# Redesigning a Two-Helix Minibinder Face Against a DUF6916 Domain

The target is the DUF6916 domain-containing protein from Vallitalea guaymasensis.

Target sequence: MVDLSTLSKIDFDTHINTTFNLSKEDTLVDLELIETRDCSTSKIESFSLLFKGPVDTLYPQDTYSLDHEKMGELNILIVPVDKNEKGIYYEAIFTRFKK
Starting binder, the first working design: QSETEKVQKQLDEQKEKIFKKLRKLKDEYSPEQIKIMEQEVDKAAKLQLRVYKKGLVKGDPLANFNKLVQTSLKIIPGNPEFELNLQ

The predicted pose of the binder on its target:
């Protein structure tokens, strides 16, 4: 399992448009990473990930295991933030003090 | 009072409780770092209210808010086992 504190936006940038398999208990579903965004300020390193999932099932806010072919297993808190006819969208936010 | 206004009030009250706890950490963090942590808590409250208004909350928005804050503050460097009693 990957230590999230070691990850940066750059680690995700090459994996936009790839699949992360969401699992918890008996649930298994594919999420697509569709966007990464820099949210940093002068004092804060911050970035967000946007995942797109199926429109027919809402996965509530929780920490899920996201498995990626190249990045391995990530335990990430995601929040459902939007829904339209194409899918339900989930955000993960990473924030740390700058050195 | 609408259900949305009740949720907003609950989130604002919890946010103020968290601010009080953060302000007790002045021996561990600078005043600027505490202000930044308060800003992150405020962002989390606004996110939860927005998601609630969109009908995307299953369960208790206050519990979701608390979990989001705990996770955000754990990732902030220098405190890998940071824990606030948010219940």
């Amino acid at each position: 399992m990957v230590d999230l504190s070691t990850l940066s936006k750059i680690d995700f940038d090459t994996h936009i448009n790839t699949t992360f398999n969401l699992s918890k208990e008996d649930t298994l579903v594919d999420l697509e990473l569709i966007e990464t965004r820099d949210c940093s300020t002068s004092k804060i390193e911050s970035f967000s990930l946007l995942f797109k999932g199926p429109v027919d099932t809402l996965y509530p806010q929780d920490t899920y295991s996201l498995d990626h072919e190249k990045m391995g297993e990530l335990n990430i808190l995601i929040v459902p933030v939007d829904k339209n006819e194409k899918g339900i969208y989930y955000e993960a936010i990473f924030t740390r003090f700058k050195k | 009072q609408s259900e949305t206004e009740k949720v907003q009030k609950q989130l604002d009250e919890q946010k103020e409780k968290i601010f009080k706890k953060l302000r007790k950490l002045k021996d561990e963090y600078s005043p600027e770092q505490i202000k930044i942590m308060e800003q992150e808590v405020d962002k989390a409250a606004k996110l939860q209210l927005r998601v609630y208004k969109k009908g995307l909350v299953k369960g208790d928005p206050l519990a979701n808010f608390n979990k989001l804050v705990q996770t955000s503050l754990k990732i902030i460097p220098g405190n890998p086992e940071f824990e606030l009693n948010l219940q």

Every structure and every effect on binding described here is the output of a prediction model, not of a laboratory test.

## Helix 3 and the connecting loop

Step 1 makes two neighboring replacements in the binder's helix 3, I75M and I76L. In the starting model, Ile75 rests against the target's Thr95 and Ile76 against its Phe97. The pair outperforms the starting design in silico, and both replacements are carried forward. Met75 now covers Phe94 as well as Thr95, while Leu76 reaches Thr95, Arg96 and Phe97 and gains a backbone hydrogen bond with Phe97. Broader nonpolar contact along this strand probably helps, though the two contributions cannot be separated.

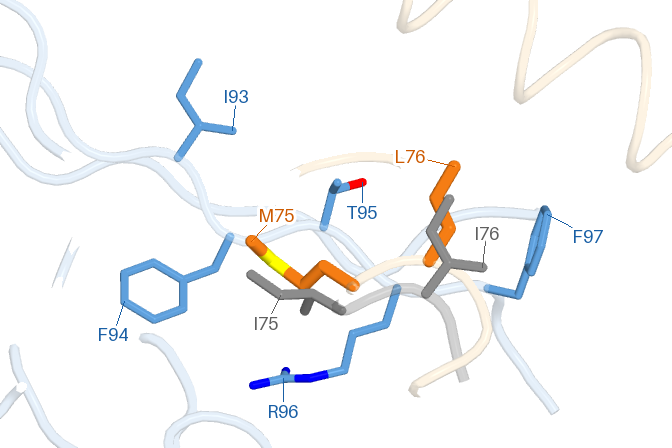
Close-up of I75M and I76L, with the old side chains in gray, the new ones in orange and target residues Ile93 to Phe97 in blue. These views use one predicted model apiece and draw its polar contacts as dashes; some don't hold up in repeat predictions, and the text doesn't count them.

Step 2 tries L56R, in the loop between helices 2 and 3, with T71V in helix 3. Leu56 lies against the target's Pro80, Val81 and Asp82; Thr71 contacts its Leu77. The calculation neither favors nor disfavors the pair, so the working design stands. Arg56 forms a salt bridge with Asp82 but gives up the contacts with Pro80 and Val81, and Val71 stays on Leu77. An attraction between opposite charges may make up for the lost nonpolar contact.

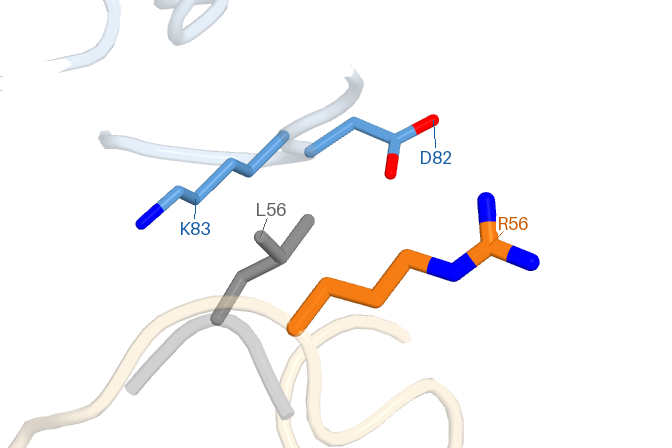
Close-up of L56R beside the target's Asp82 and Lys83, with the old binder laid onto the new pose.

Step 3 returns to the loop with L56M and adds E40K in helix 2. Leu56 has the contacts just described, while Glu40 only grazes the target's Ile44 and Thr95. This version is an equal predicted binder, and the working design does not change. Met56 touches Leu58, Pro80, Asp82 and Lys83, and Lys40 gains a hydrogen bond to Thr95. Elsewhere, Pro77 loses Phe97 and Ile36 loses Lys43, which may cancel the gains.

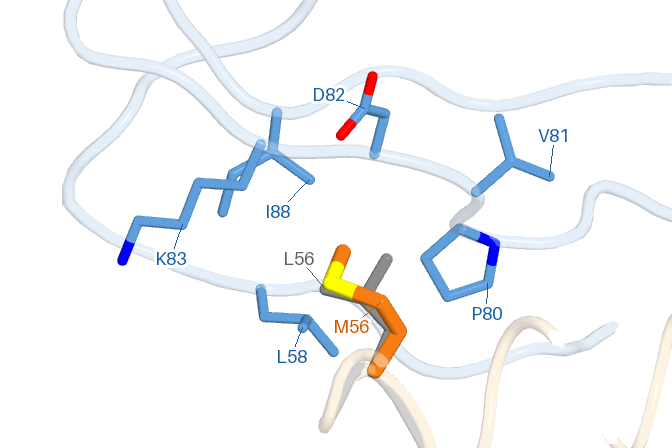
Close-up of L56M with the target's Leu58, Pro80, Val81, Asp82, Lys83 and Ile88.

Step 4 pairs K58V, in the same loop, with P77T near the end of helix 3. Lys58 lies along the target's Leu58, and Pro77 sits against Phe97. The double replacement is a better predicted binder than the working design and takes its place. Val58 touches both Leu58 and Pro60, while Thr77 merely brushes Phe97. A small nonpolar side chain probably suits this nonpolar patch better than a charged lysine does, but P77T came along and its share is unknown.

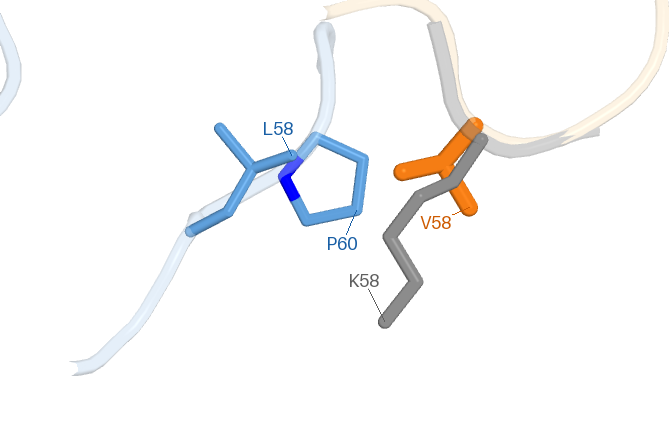
Close-up of K58V with the target's Leu58 and Pro60.

## Helix 2, from Lys43 to Val81

Step 5 tests R50Y in helix 2 together with S72G in helix 3. Both old residues sit at the margin: Arg50 skims the target's Val81, and Ser72 skims Thr95. In silico the result is level with the working design, which is kept. Tyr50 still only skims Val81, and Gly72 has no lasting contact. With so little touching the target before or after, there was probably little to win or lose.

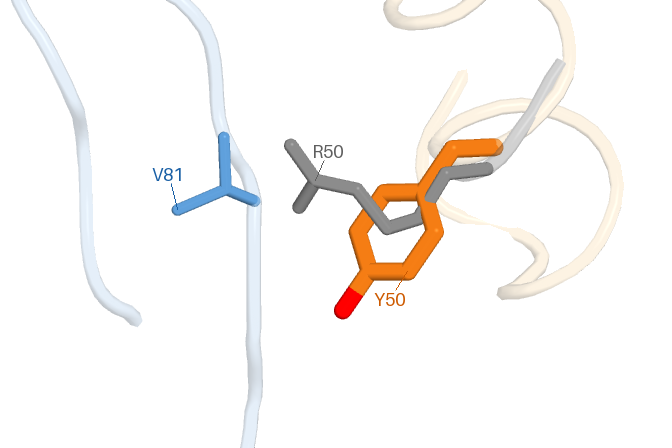
Close-up of R50Y with the target's Val81.

Step 6 shortens two adjacent side chains, R50S and V51A. Arg50 is still marginal, but Val51 lies against the target's Pro80 and Val81. The calculation sees no real difference, and neither replacement is kept. Ser50 leaves the target, and Ala51 keeps only a light touch on Pro80. Leu68 picks up a contact with Val79, which may offset part of the loss; the contacts do not fully explain the tie.

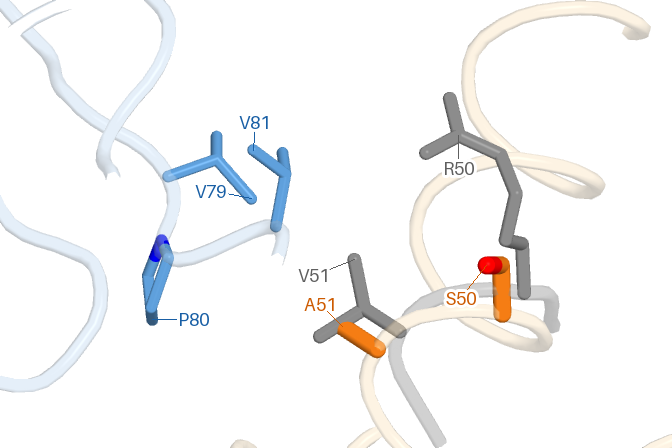
Close-up of R50S and V51A with the target's Val79, Pro80 and Val81.

Step 7 combines E32D and E40L, both in helix 2. Glu32 forms a salt bridge with the target's Lys43 and also lies against it; Glu40 just reaches Ile44 and Thr95. As a predicted binder the variant equals the working design, which remains in place. Asp32 preserves the salt bridge, and Leu40 grazes only Thr95. Aspartate carries the same negative charge on a shorter side chain, a likely reason that the exchange is tolerated.

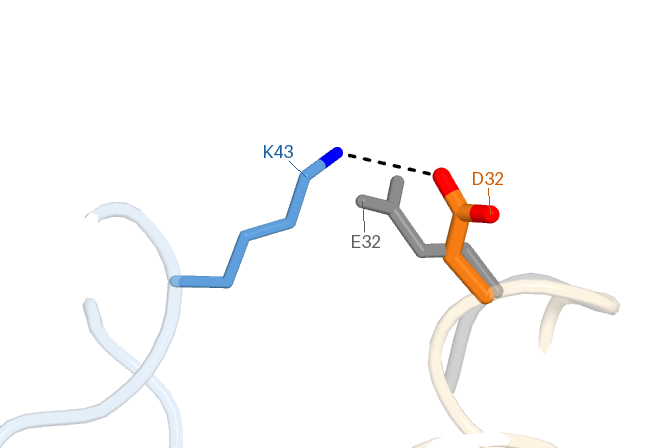
Close-up of E32D with the target's Lys43.

Step 8 brings K54R in helix 2 and L68K in helix 3. The side chain of Lys54 forms a hydrogen bond to the backbone of the target's Val81 and a salt bridge with Asp82, whereas Leu68 lightly touches Gln61 and Leu77. Predicted binding comes out about the same, and the working design is retained. Arg54 holds the hydrogen bond but not the salt bridge, and Lys68 lies along Leu77. Positive charge is conserved at position 54, which may be enough here.

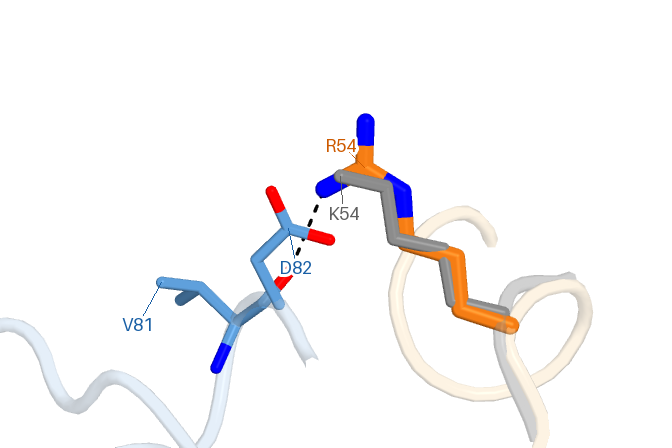
Close-up of K54R with the target's Val81 and Asp82.

## Both helices around Gln61, Val79 and Thr95

Step 9 replaces a polar residue in helix 2, Q48M, and a nonpolar one in helix 3, M75L. Gln48 forms a hydrogen bond to the target's Gln61, and Met75 covers Phe94 and Thr95. Neither a gain nor a loss emerges in silico, so both old residues stay. Met48 can only brush Gln61, and Leu75 spreads light contacts over Ile93 to Arg96. The hydrogen bond to Gln61 therefore seems to count for little in the prediction.

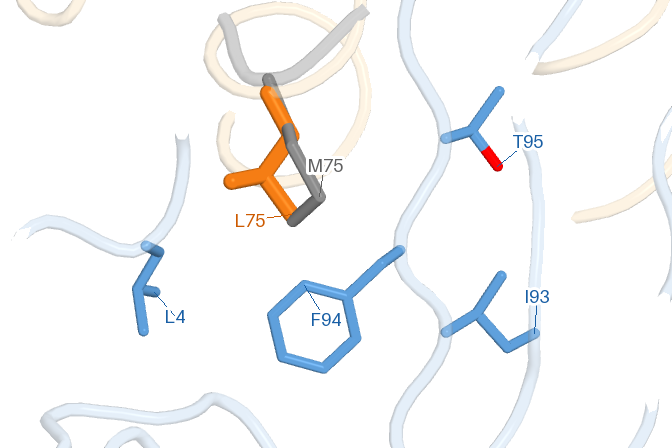
Close-up of M75L with the target's Leu4, Ile93, Phe94 and Thr95.

Step 10 cuts two leucines back to alanine, L47A in helix 2 and L56A in the loop. Leu47 rests on the target's Val79; Leu56 covers Pro80, Val81 and Asp82. The double replacement underperforms the working design in silico and is dropped. Ala47 no longer meets the target, Ala56 keeps only Pro80, and Lys54 loses its hydrogen bond to the backbone of Val81. The likely cause is lost nonpolar surface, though the pair does not show which leucine matters more.

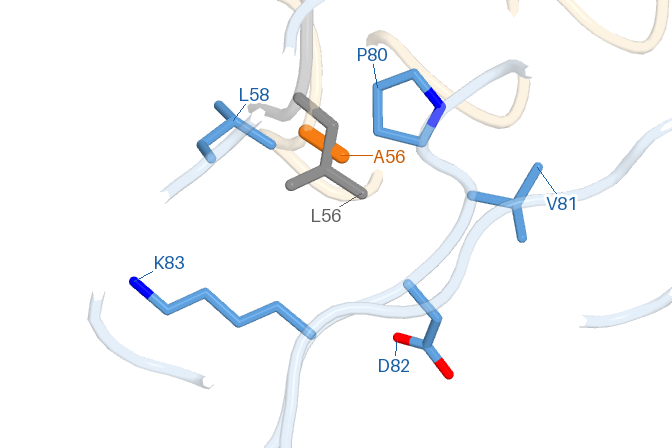
Close-up of L56A with the target's Leu58, Pro80, Val81, Asp82 and Lys83.

Step 11 joins E32D, seen before, to V51S. Glu32 pairs with the target's Lys43, and Val51 lies against Pro80 and Val81. The calculation again places the variant alongside the working design, which is unchanged. Asp32 keeps the salt bridge, while Ser51 trades nonpolar contact for a hydrogen bond to the backbone of Pro80. Arg50 also forms a salt bridge with Glu91. These polar contacts may compensate for what Val51 gave.

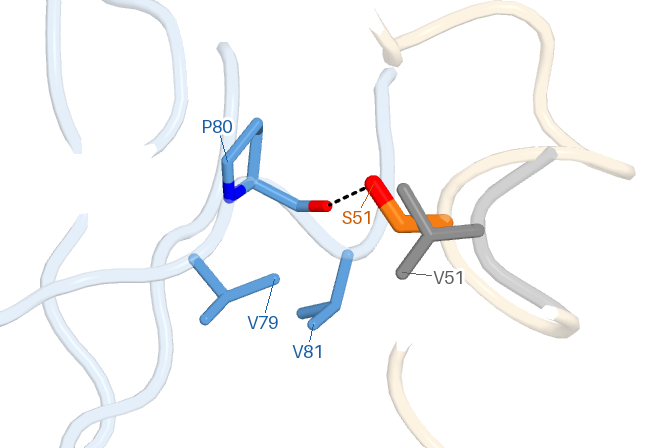
Close-up of V51S with the target's Val79, Pro80 and Val81.

Step 12 works at the far part of helix 3 with M75Q and T77I. Met75 covers the target's Phe94 and Thr95, and Thr77 brushes Phe97. This pair is no better and no worse a predicted binder, so Met75 and Thr77 remain. Gln75 makes only light contacts from Ile93 to Arg96, and Ile77 touches Phe97 as lightly as threonine did. The contacts alone do not explain why the weaker coverage by Gln75 carries no visible penalty.

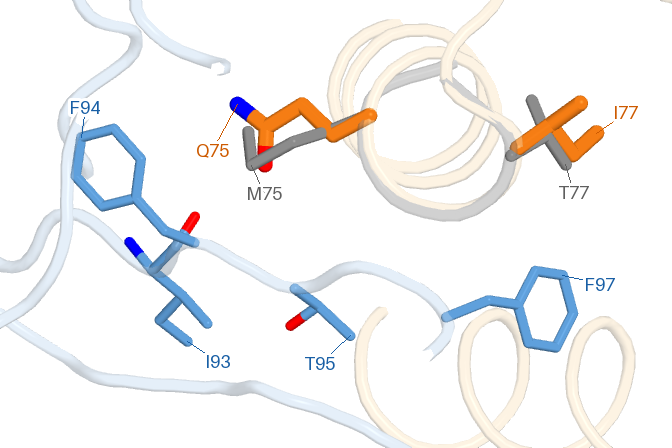
Close-up of M75Q and T77I with the target's Ile93, Phe94, Thr95 and Phe97.

## The Phe97 end of helix 2 and its neighbors

Step 13 sets M37E in helix 2 beside L56F in the loop. Met37 rests against the target's Phe97, and Leu56 against Pro80, Val81 and Asp82. In silico the two replacements together match the working design, and it is not altered. Glu37 only grazes Phe97, while Phe56 keeps all of the leucine's contacts and adds Lys83. The larger aromatic side chain may offset the poorer fit of a charge beside Phe97, but the pair leaves this untested.

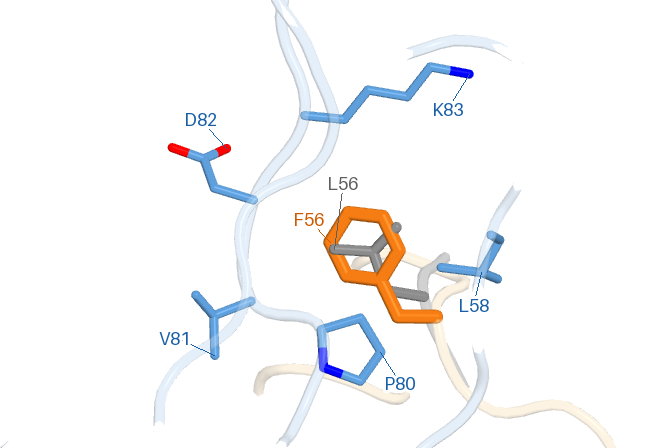
Close-up of L56F with the target's Leu58, Pro80, Val81, Asp82 and Lys83.

Step 14 puts two familiar replacements together, E32D and M75L. Glu32 holds the target's Lys43, and Met75 covers Phe94 and Thr95. Once more the calculation shows no preference, and the working design goes on as it was. Asp32 keeps the salt bridge; Leu75 has light contacts with Leu4, Ile93, Thr95 and Arg96. Both exchanges preserve the character of the side chain, charged in one case and nonpolar in the other, which probably explains the tie.

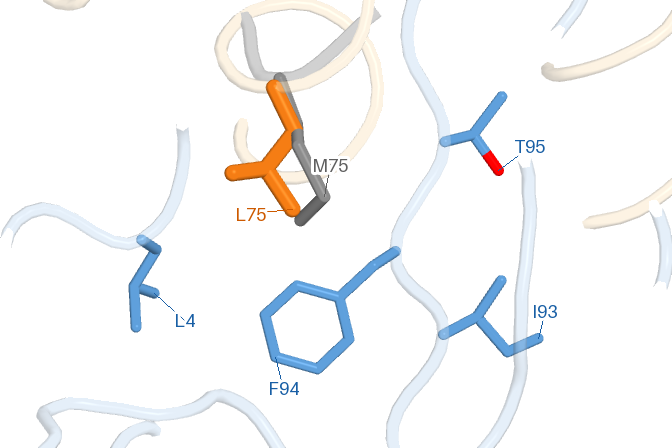
Close-up of M75L, here made together with E32D, with the target's Leu4, Ile93, Phe94 and Thr95.

Step 15 introduces Q33Y in helix 2 and L76M in helix 3. Gln33 lies against the target's Phe97; Leu76 covers Thr95, Arg96 and Phe97 and has backbone hydrogen bonds with Thr95 and Phe97. The variant is an equal predicted binder, and neither replacement is adopted. Tyr33 stays on Phe97, and Met76 keeps both backbone hydrogen bonds but not the Arg96 contact. Similar nonpolar coverage at position 76 probably accounts for much of this.

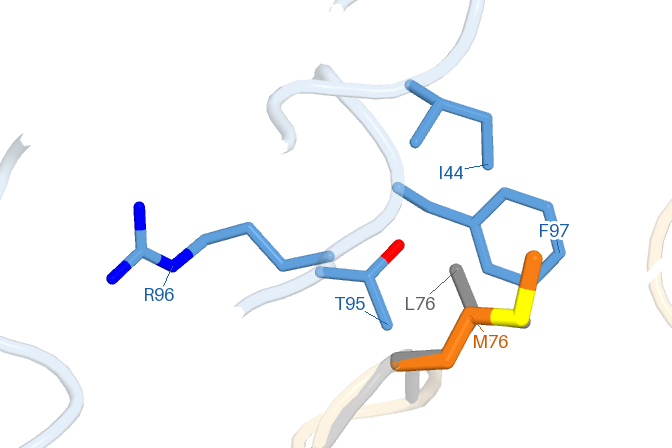
Close-up of L76M with the target's Ile44, Thr95, Arg96 and Phe97.

Step 16 repeats L76M, now with E40H in helix 2. Leu76 has the contacts just given, and Glu40 grazes the target's Ile44 and Thr95. The outcome is another tie in silico, leaving the working design intact. Met76 reaches Ile44, Thr95 and Phe97 with its backbone hydrogen bonds preserved, and His40 only brushes Thr95. Leucine and methionine appear interchangeable here, since both are nonpolar and of similar size.

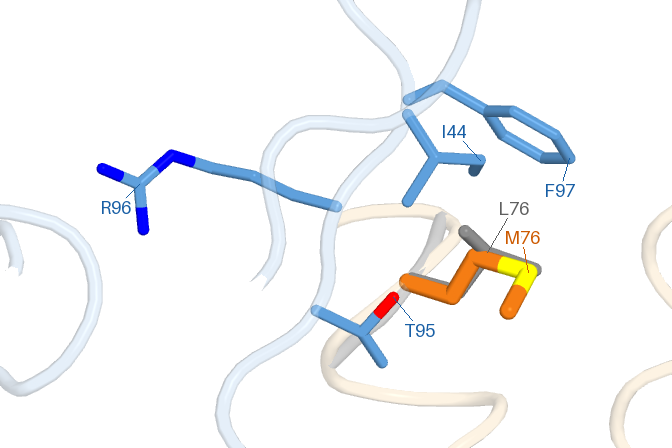
Close-up of L76M, here made together with E40H, with the target's Ile44, Thr95, Arg96 and Phe97.

The best design overall is therefore the one reached at step 4, carrying I75M, I76L, K58V and P77T. It is a better predicted binder than the start.

Final binder: QSETEKVQKQLDEQKEKIFKKLRKLKDEYSPEQIKIMEQEVDKAAKLQLRVYKKGLVVGDPLANFNKLVQTSLKMLTGNPEFELNLQ

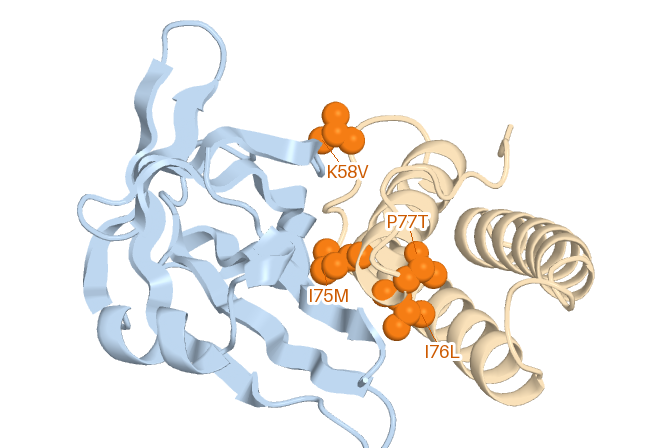
The whole final complex, with the target in pale blue, the binder in pale orange and the side chains that differ from the start as orange spheres.

## What this target wants from a binder

The predictions favor nonpolar side chains over the target's Val79 to Asp82 stretch. Leu47 and Leu56 serve it, and cutting both to alanine is the one change the calculation disfavors. Position 56 also accepts methionine, phenylalanine or arginine within tied pairs, so size or a charge partner for Asp82 may suffice there. Position 51 tolerates alanine and serine.

Along the strand from Phe94 to Phe97, the predictions favor Met75 with Leu76 over two isoleucines. Methionine also serves at 76, and leucine or even glutamine at 75, so neither side chain is uniquely required. Near Leu58 and Pro60, valine at position 58 belongs to a favored pair, though P77T may share the credit.

Around the edge, an acidic residue at position 32 suits Lys43, and a basic one at 54 suits Val81's backbone and Asp82. Positions 40 and 50 touch little and seem to offer little. What the predictions most clearly advise against is stripping nonpolar bulk from 47 and 56 together; almost every other verdict also rests on paired replacements, so single changes would be needed to settle them.